Designing a nanobody against a DUF309 protein

A lone tryptophan stands out in a mostly helical site on the target, a DUF309 domain-containing protein from Cyanophyceae. The binder is a 119-residue nanobody.

Target sequence: MDTEIPEEFWQGIDQFNQSDFYACHDTLEAIWIEAPVLDKNFYQGILQIAVGLYHLGNHNWRGAVILMGEGLNRLSNYQPDYHGIDVEQLIDETSEFLGQVQQIGTDRVSQIVLIPTSSEGQIFLRPPIIQKVQSSA

Starting nanobody: QVQLQESGGGLVQAGGSLRLSCAASGYTFSNAYMAWYRQAPGKEREFVAAIYGPSITFYADSVKGRFTISRDNAKNTVYLQMNSLKPEDTAVYYCAAARGLSIDFNLYWGQGTQVTVSS

The two are predicted to dock like this:
């Protein structure tokens, strides 16, 4: 019934929150390969959001919107929280972010930056942040 | 071999409706990313609508409220219901579907179907 998370999972979460999205992908993919069936979509959902953000940072609009959306879909069954992660919050932030990326469109993808800037002509979009839930009991 | 085949395009009066279909073969895209894009003459191909899984949908602002994307996994088909059509909706409409889950993904395209909206 209950599954356990590997210690490396939290390294992947830290990598995500530090915008080290390629490293996050590698860490979570290694976990996903060996994961129990119940957890495969949980790990895959998070790593797909990370890869989508990686693609967006490289101005690959289509890779970003495809992978972030598929990640959202995989996480939908793990609400409101799972394995210490506030999944509902991640879904809400990622959905809002993905909506903004799609509204900006391919024509302006090169203007998107994921780090705050004062440069004229750039559009700052704050990436989702993965938050832990408080363990009670 | 993966193929996407659009149908349902044509000429319609402004204010009218059309329903586009895109049937996939050679791979089952059940609950995968499927989308519609369009390209007017002299313009870049632009996003119209996408569906992820059974019901997560996104729309370009220009079509929100008028167009509806849906899918039938049993038929490996995605649809675009286009209502309240405007002359600016005139374009070749392309179906897209994605295969792959991480850094390596493949995006497949149909050949397109012409939609022409006359005033």
């Amino acid at each position: 019934m209950d599954t356990e998370i590997p210690e490396e999972f939290w390294q992947g979460i830290d990598q995500f929150n530090q915008s080290d999205f390629y490293a996050c992908h590698d860490t979570l993919e290694a976990i996903w390969i060996e994961a129990p069936v119940l957890d495969k979509n949980f790990y895959q959902g998070i790593l797909q959001i990370a890869v989508g953000l990686y693609h967006l940072g490289n101005h690959n609009w289509r890779g970003a919107v495809i992978l972030m959306g598929e990640g959202l879909n995989r996480l939908s069954n793990y609400q409101p929280d799972y394995h210490g992660i506030d999944v509902e919050q991640l879904i809400d932030e990622t959905s809002e972010f993905l909506g903004q990326v799609q509204q900006i469109g391919t024509d302006r993808v090169s203007q998107i930056v994921l780090i705050p800037t004062s440069s004229e002509g750039q559009i700052f979009l704050r990436p989702p942040i993965i938050q832990k839930v408080q363990s009670s009991a | 071999q993966v193929q996407l085949q659009e149908s349902g395009g044509g000429l319609v009066q402004a204010g009218g409706s059309l329903r586009l279909s895109c049937a996939a073969s050679g791979y089952t895209f059940s609950n995968a990313y499927m989308a519609w894009y369009r390209q007017a003459p002299g313009k870049e191909r632009e996003f119209v609508a996408a569906i992820y899984g059974p019901s997560i949908t996104f729309y370009a602002d220009s079509v929100k409220g008028r167009f509806t994307i849906s899918r039938d996994n049993a038929k490996n088909t995605v649809y675009l219901q286009m209502n309240s059509l405007k002359p600016e909706d005139t374009a070749v409409y392309y179906c897209a579907a994605a295969r792959g889950l991480s850094i390596d993904f493949n995006l497949y395209w149909g050949q397109g179907t012409q939609v022409t909206v006359s005033s």

Residues are numbered sequentially along each chain, without an antibody numbering scheme. Nothing here is measured: the structures are predicted, and each mutation's effect is inferred from a computed score for the interface. Every trial modifies the incumbent, the best design so far, and is compared with it.

Trial 1. What does Y52R do in CDR2, where the tyrosine lies against target V65 and G69 and hydrogen-bonds to the V65 backbone? Prediction: The modelled interface deteriorates, and the starting design stays. The arginine cannot be placed with confidence, so its contacts offer no explanation, though a flexible, charged side chain may suit this nonpolar patch poorly.

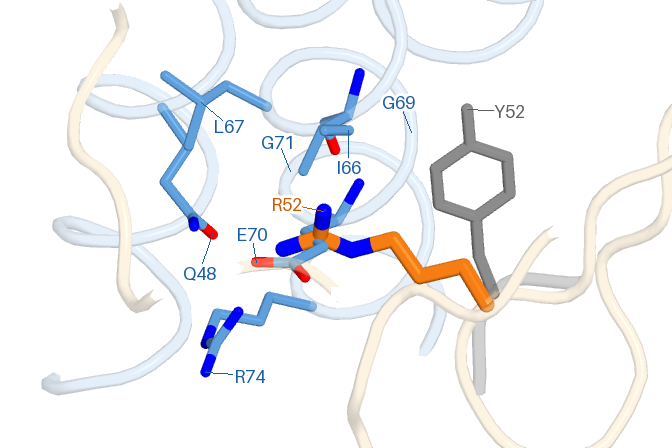
Y52R laid onto the earlier pose near target I66, G69 and E70, with the old side chain gray, the new one orange and target residues blue. Dashes in these pictures mark polar contacts in a single prediction; the text counts only contacts that most of the models share.

Trial 2. In CDR3, F105 rests on target H55, G63, I66 and L67; how does F105V fare? Prediction: The variant is predicted to bind more tightly and becomes the incumbent. Valine keeps I66 and L67, while the backbone of binder I103 gains a hydrogen bond to target H55. Removing the ring may let the loop settle against that histidine.

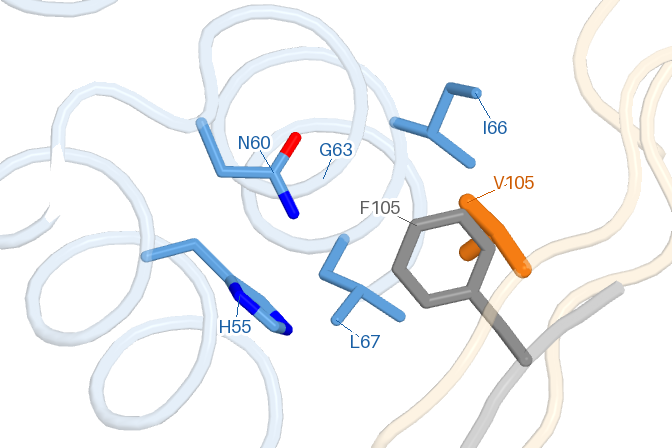
F105V beside target H55, G63, I66 and L67.

Trial 3. Binder Y52 now touches target V65, I66, G69 and L98, still bonding to the V65 backbone; what follows from Y52I? Prediction: The modelled interaction gets much weaker, and tyrosine stays. No reliable placement emerges for isoleucine. Since arginine also loses here, the position probably needs the flat ring, its hydroxyl or both.

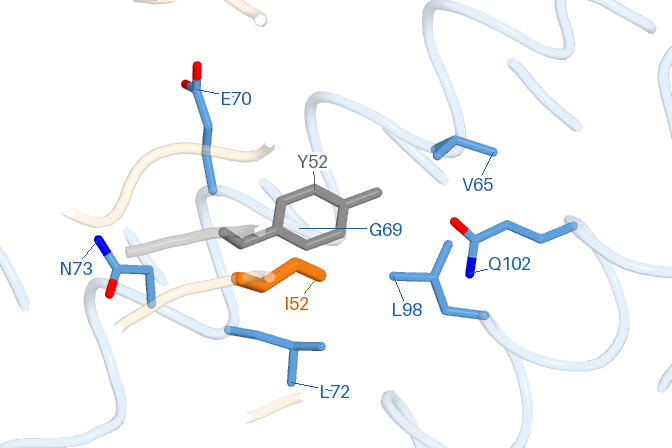
Y52I with target V65, G69, L72 and L98.

Trial 4. What comes of S102G/I103F in CDR3, where the serine hydrogen-bonds to target E29 and the isoleucine side chain meets Y22 and H25? Prediction: The pair is computed to be favorable and is carried forward. Glycine gives up the E29 bond and only grazes target V51 and L67. Phenylalanine keeps the isoleucine's contacts, including the backbone bond to H55, and adds V51 and Y54. Fuller packing in this aromatic-rich patch is a plausible cause, but glycine's flexibility may also contribute.

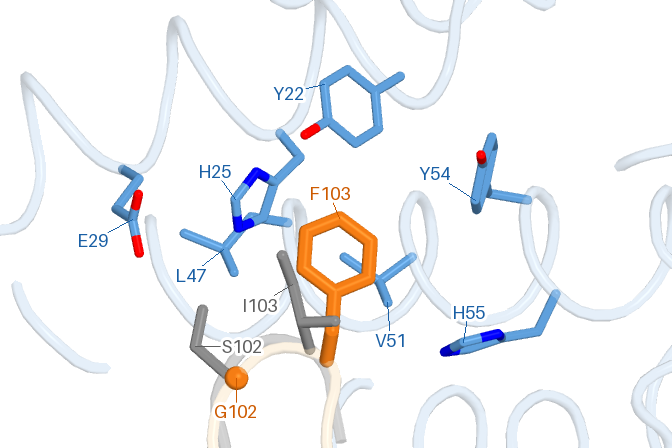
S102G/I103F among target Y22, H25, E29, V51, Y54 and H55.

Trial 5. Further along CDR3, L107 leans on target R62; what is the effect of L107F? Prediction: The modelled interface improves, giving a new incumbent. The ring contacts both R62 and I66, and the backbone of binder G100 gains a hydrogen bond to target E70. An aromatic face can attract arginine's flat, positive end, which may explain the gain.

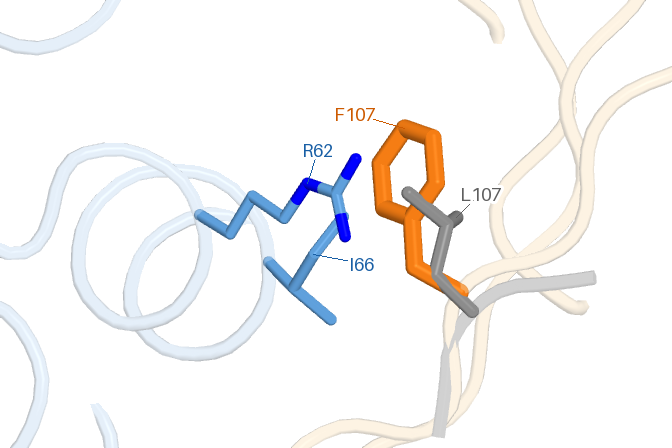
L107F next to target R62 and I66.

Trial 6. Binder P54 brushes target N73, I56 sits against L72 and N73, and A98 meets I66; how does P54L/I56R/A98G, spanning CDR2 and CDR3, compare? Prediction: It is superior by the score, and all three mutations are kept. Arginine retains L72 and hydrogen-bonds to N73 and S76, while leucine finds no lasting partner and glycine only skims I66 and E70. Binder Y37 gains a hydrogen bond to target W61, and binder Y52 gains packing with V65 and a backbone bond to N73. The new polar contacts may help, but no mutation can be credited alone.

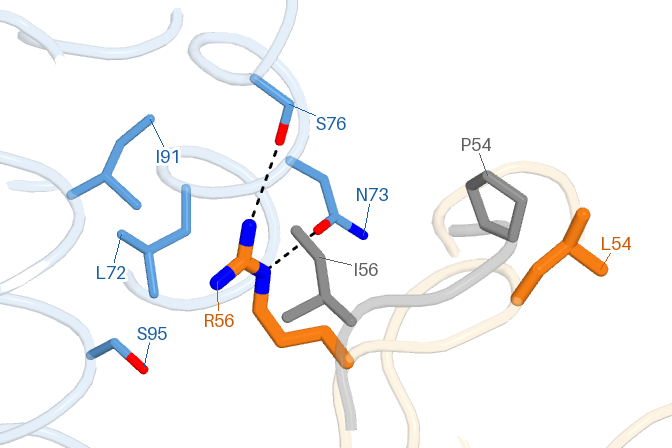
I56R and P54L near target L72, N73 and S76.

Trial 7. What happens with V105I, given that the valine nestles among target R62, G63, I66 and L67? Prediction: This design is expected to bind more weakly and is set aside. Isoleucine keeps those contacts except R62, and the bond from binder Y37 to target W61 disappears. With phenylalanine also ranking below valine, space here seems limited.

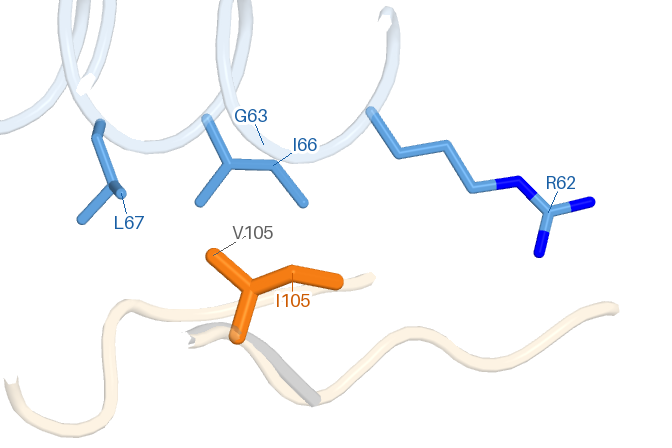
V105I amid target R62, G63, I66 and L67.

Trial 8. In CDR1, N31 lightly touches target N73, as CDR3's G98 does I66 and E70; what does N31T/G98F bring? Prediction: The modelled interface deteriorates sharply, so the incumbent stands. Threonine remains peripheral, but phenylalanine presses on target V65 and I66, and the nanobody shifts. Binder Y33 trades I66 for G69, L98 and a bond to the V65 backbone, while framework links to target W61 and D107 are lost. The ring may act as a wedge, although it is not tested alone.

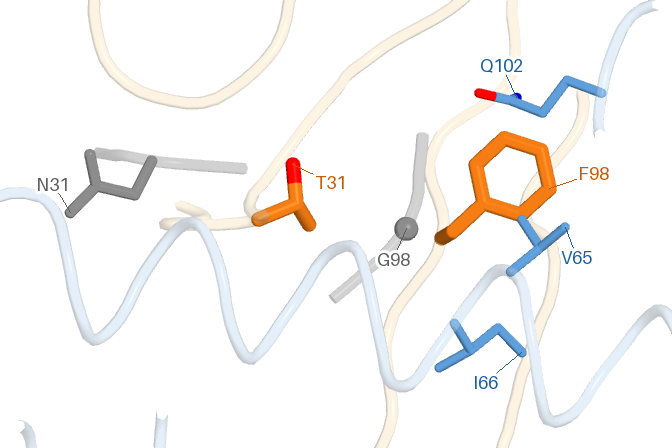
N31T/G98F with target V65, I66 and Q102, the old binder laid onto the new pose.

Trial 9. How does CDR3 take G102E/N106H/F107G, when G102 and N106 only graze target L67 and I66, respectively, and F107 lies on R62? Prediction: The combination is computed to be highly unfavorable and is dropped. Glutamate has no stable contact, histidine still grazes I66, and glycine scarcely reaches R62. The pose moves, costing binder Y37 its bond to W61, Y52 its packing with V65, and F103 its packing with H55. Losing the ring at 107 is one plausible cause among three changes.

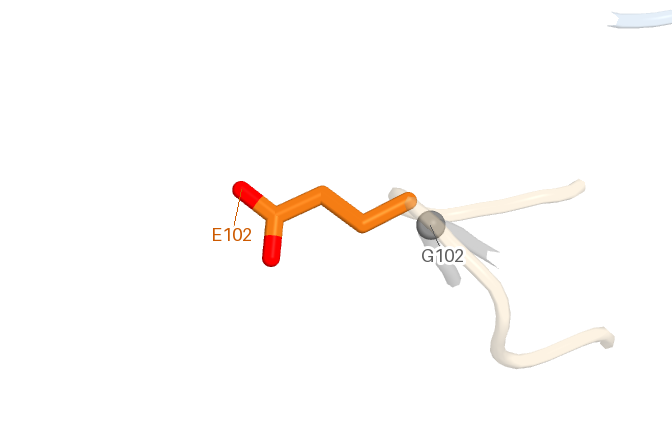
G102E, with no target residue near enough to be drawn.

Trial 10. What if F107R alone replaces the ring that lies on target R62? Prediction: Modelled binding is far weaker, and phenylalanine remains. The new arginine contacts I66 instead, perhaps repelled by R62's like charge. CDR1 gains backbone bonds to target N73 and packing with G69, but the bonds to W61 and the V65 backbone go, along with packing against D107.

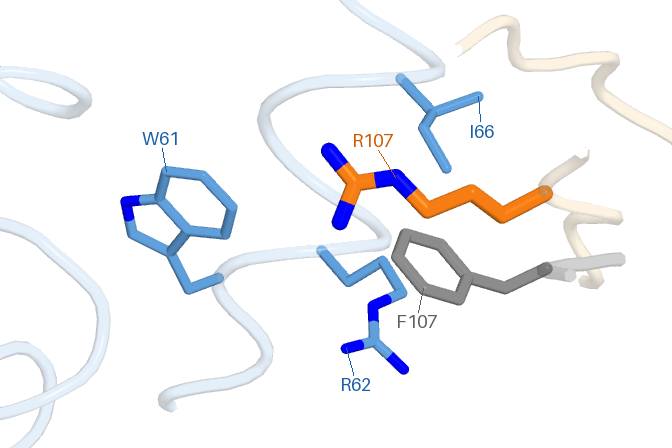
F107R alongside target W61, R62 and I66.

Trial 11. How does F107L, restoring the original residue opposite target R62, perform in the present design? Prediction: The reversion is inferior by the score and is not kept. Leucine touches R62 and I66, yet binder Y37, E44 and Y52 lose links to target W61, D107 and N73, respectively. Together with trial 5, this suggests that the ring offers something beyond hydrophobic contact.

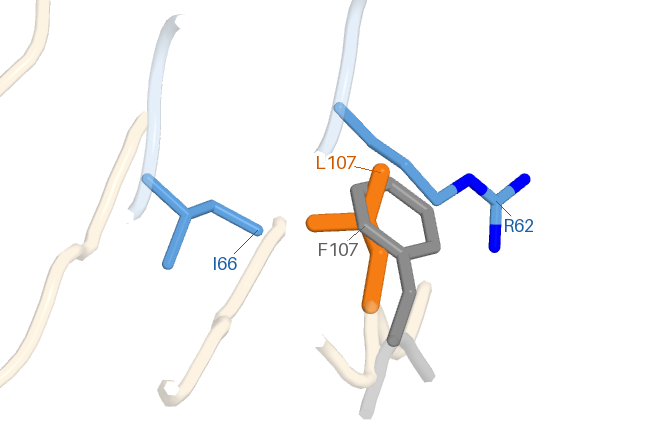
F107L with target R62 and I66.

Trial 12. In CDR2, A50 hardly reaches target Q102, while binder F107 rests on R62; what results from A50V/F107Y? Prediction: The modelled interaction gets weaker, leaving the incumbent in place. Valine packs against Q102 and tyrosine against R62 and I66, but the same links to W61, D107 and N73 are lost. The added hydroxyl, valine's bulk or both could disturb the fit.

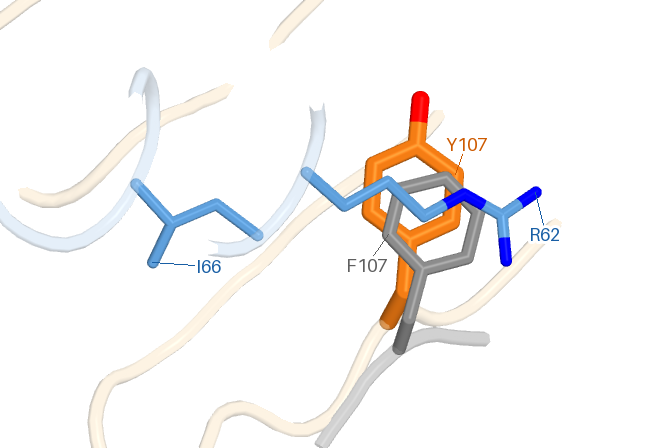
F107Y facing target R62 and I66.

Trial 13. What about N31Y/F107D, which changes the asparagine skimming target N73 and the phenylalanine on R62? Prediction: The variant is predicted to bind much more weakly and is discarded. Aspartate forms a salt bridge with R62, and tyrosine hydrogen-bonds to target N41 while contacting N73 and R74. However, binder Y37 exchanges its W61 bond for packing, and Y52 loses its V65 packing and N73 bond. The new polar pairs may not repay these losses and the cost of shedding water.

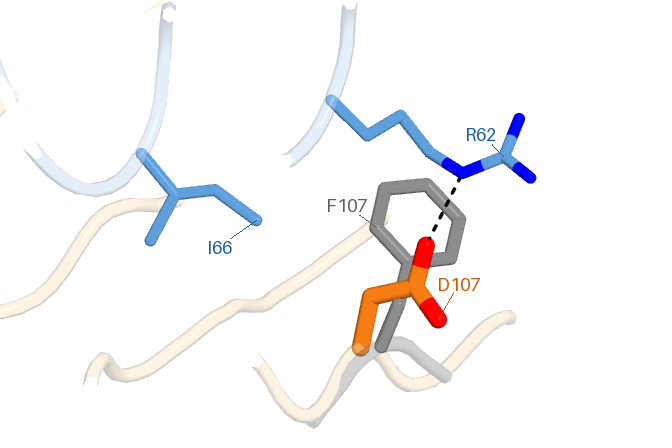
F107D opposite target R62 and I66.

Trial 14. In CDR2, G53 makes only glancing contact with target N73; where does G53L lead? Prediction: The mutation is computed to be unfavorable, and glycine stays. Leucine engages N73 no further, while neighboring binder Y52 loses its V65 packing and backbone bond to N73. Glycine probably permits a loop shape that seats the tyrosine.

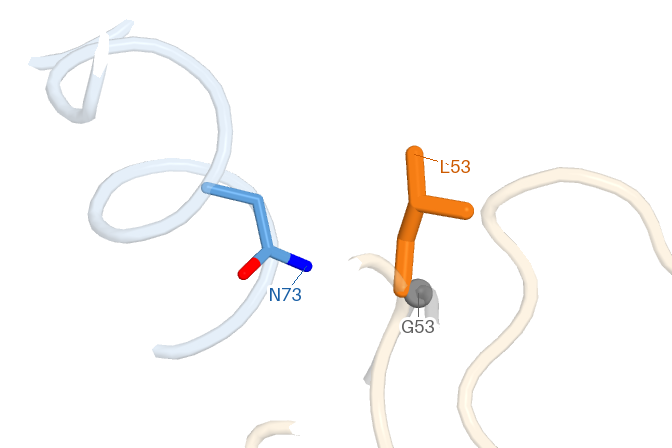
G53L near target N73.

Trial 15. Framework F58 covers target S95, L98, G99 and Q102, while binder N31 brushes N73 and R99 brushes I66 and E70; how does N31Q/F58M/R99N rank? Prediction: It is inferior by the score and is not adopted. Methionine holds S95 and L98 but gives up G99 and Q102. The other two positions remain marginal, and binder Y37 gains packing with target W61. Reduced coverage of the helix is a likely cause, though F58M is not isolated.

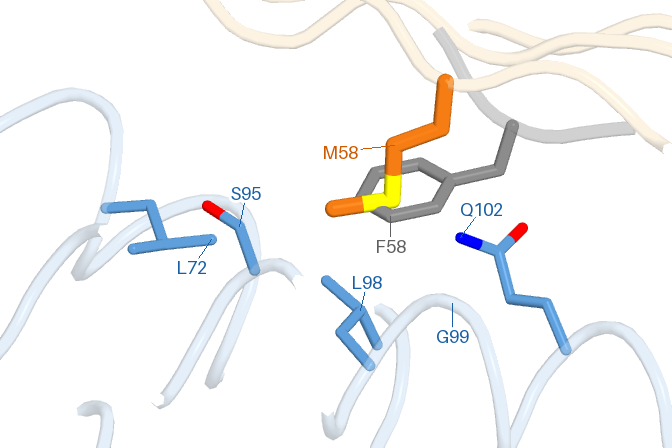
F58M against target S95, L98, G99 and Q102.

Trial 16. Binder R56 lies along target L72 and hydrogen-bonds to N73 and S76; what does R56S do? Prediction: Computed binding is essentially unchanged, and the incumbent is retained. Serine only just reaches N73, and binder Y52 loses its backbone bond to that residue. These hydrogen bonds apparently add little overall, which cautions against crediting arginine for trial 6.

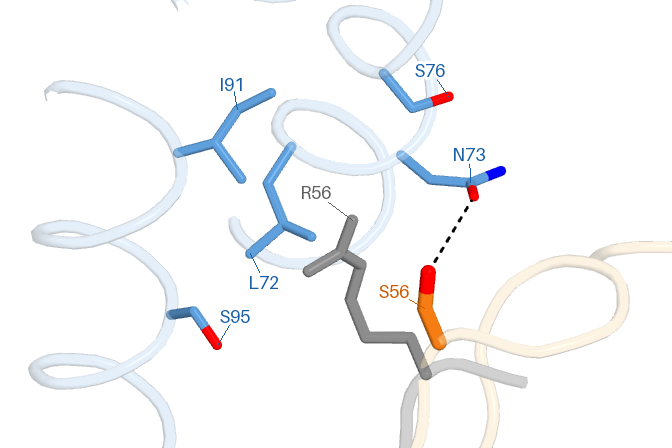
R56S beside target L72, N73 and S76.

The best design overall comes from trial 6 and carries P54L/I56R/A98G/S102G/I103F/F105V/L107F. It is predicted to bind far more tightly than the start, with a confidently modelled interface.

Final nanobody: QVQLQESGGGLVQAGGSLRLSCAASGYTFSNAYMAWYRQAPGKEREFVAAIYGLSRTFYADSVKGRFTISRDNAKNTVYLQMNSLKPEDTAVYYCAAGRGLGFDVNFYWGQGTQVTVSS

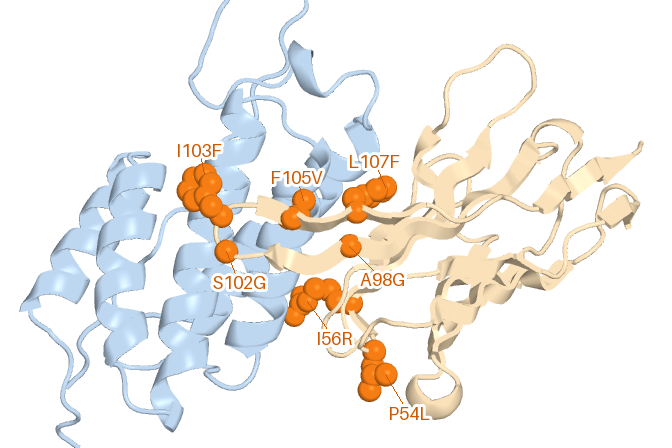
The final complex, with the target pale blue, the binder pale orange and side chains that differ from the start as orange spheres.

What does this target want from a binder? The predictions favor closely fitted aromatic and nonpolar side chains. In CDR3, that means phenylalanine at 103, introduced alongside glycine at 102, against target Y22, H25, V51, Y54 and H55. It also means a compact valine at 105 against I66 and L67, and phenylalanine at 107 on R62. Outside that loop, they favor tyrosine at 52 on target V65, G69 and L98, and probably a ring at 58 across the helix from S95 to Q102. Binder Y33 adds contact with V65 and I66, and Y37 supplies a bond to W61 that many lower-ranked variants lose. Position 56 accepts either arginine or serine.

The predictions argue against replacing binder Y52, enlarging V105 or G53, or putting arginine at 107. Glycine or aspartate at 107 and bulk at 98 also look risky, though each is tested only in combination. A new contact, even a salt bridge, is not favored when it comes with disruption across the rest of the modelled interface.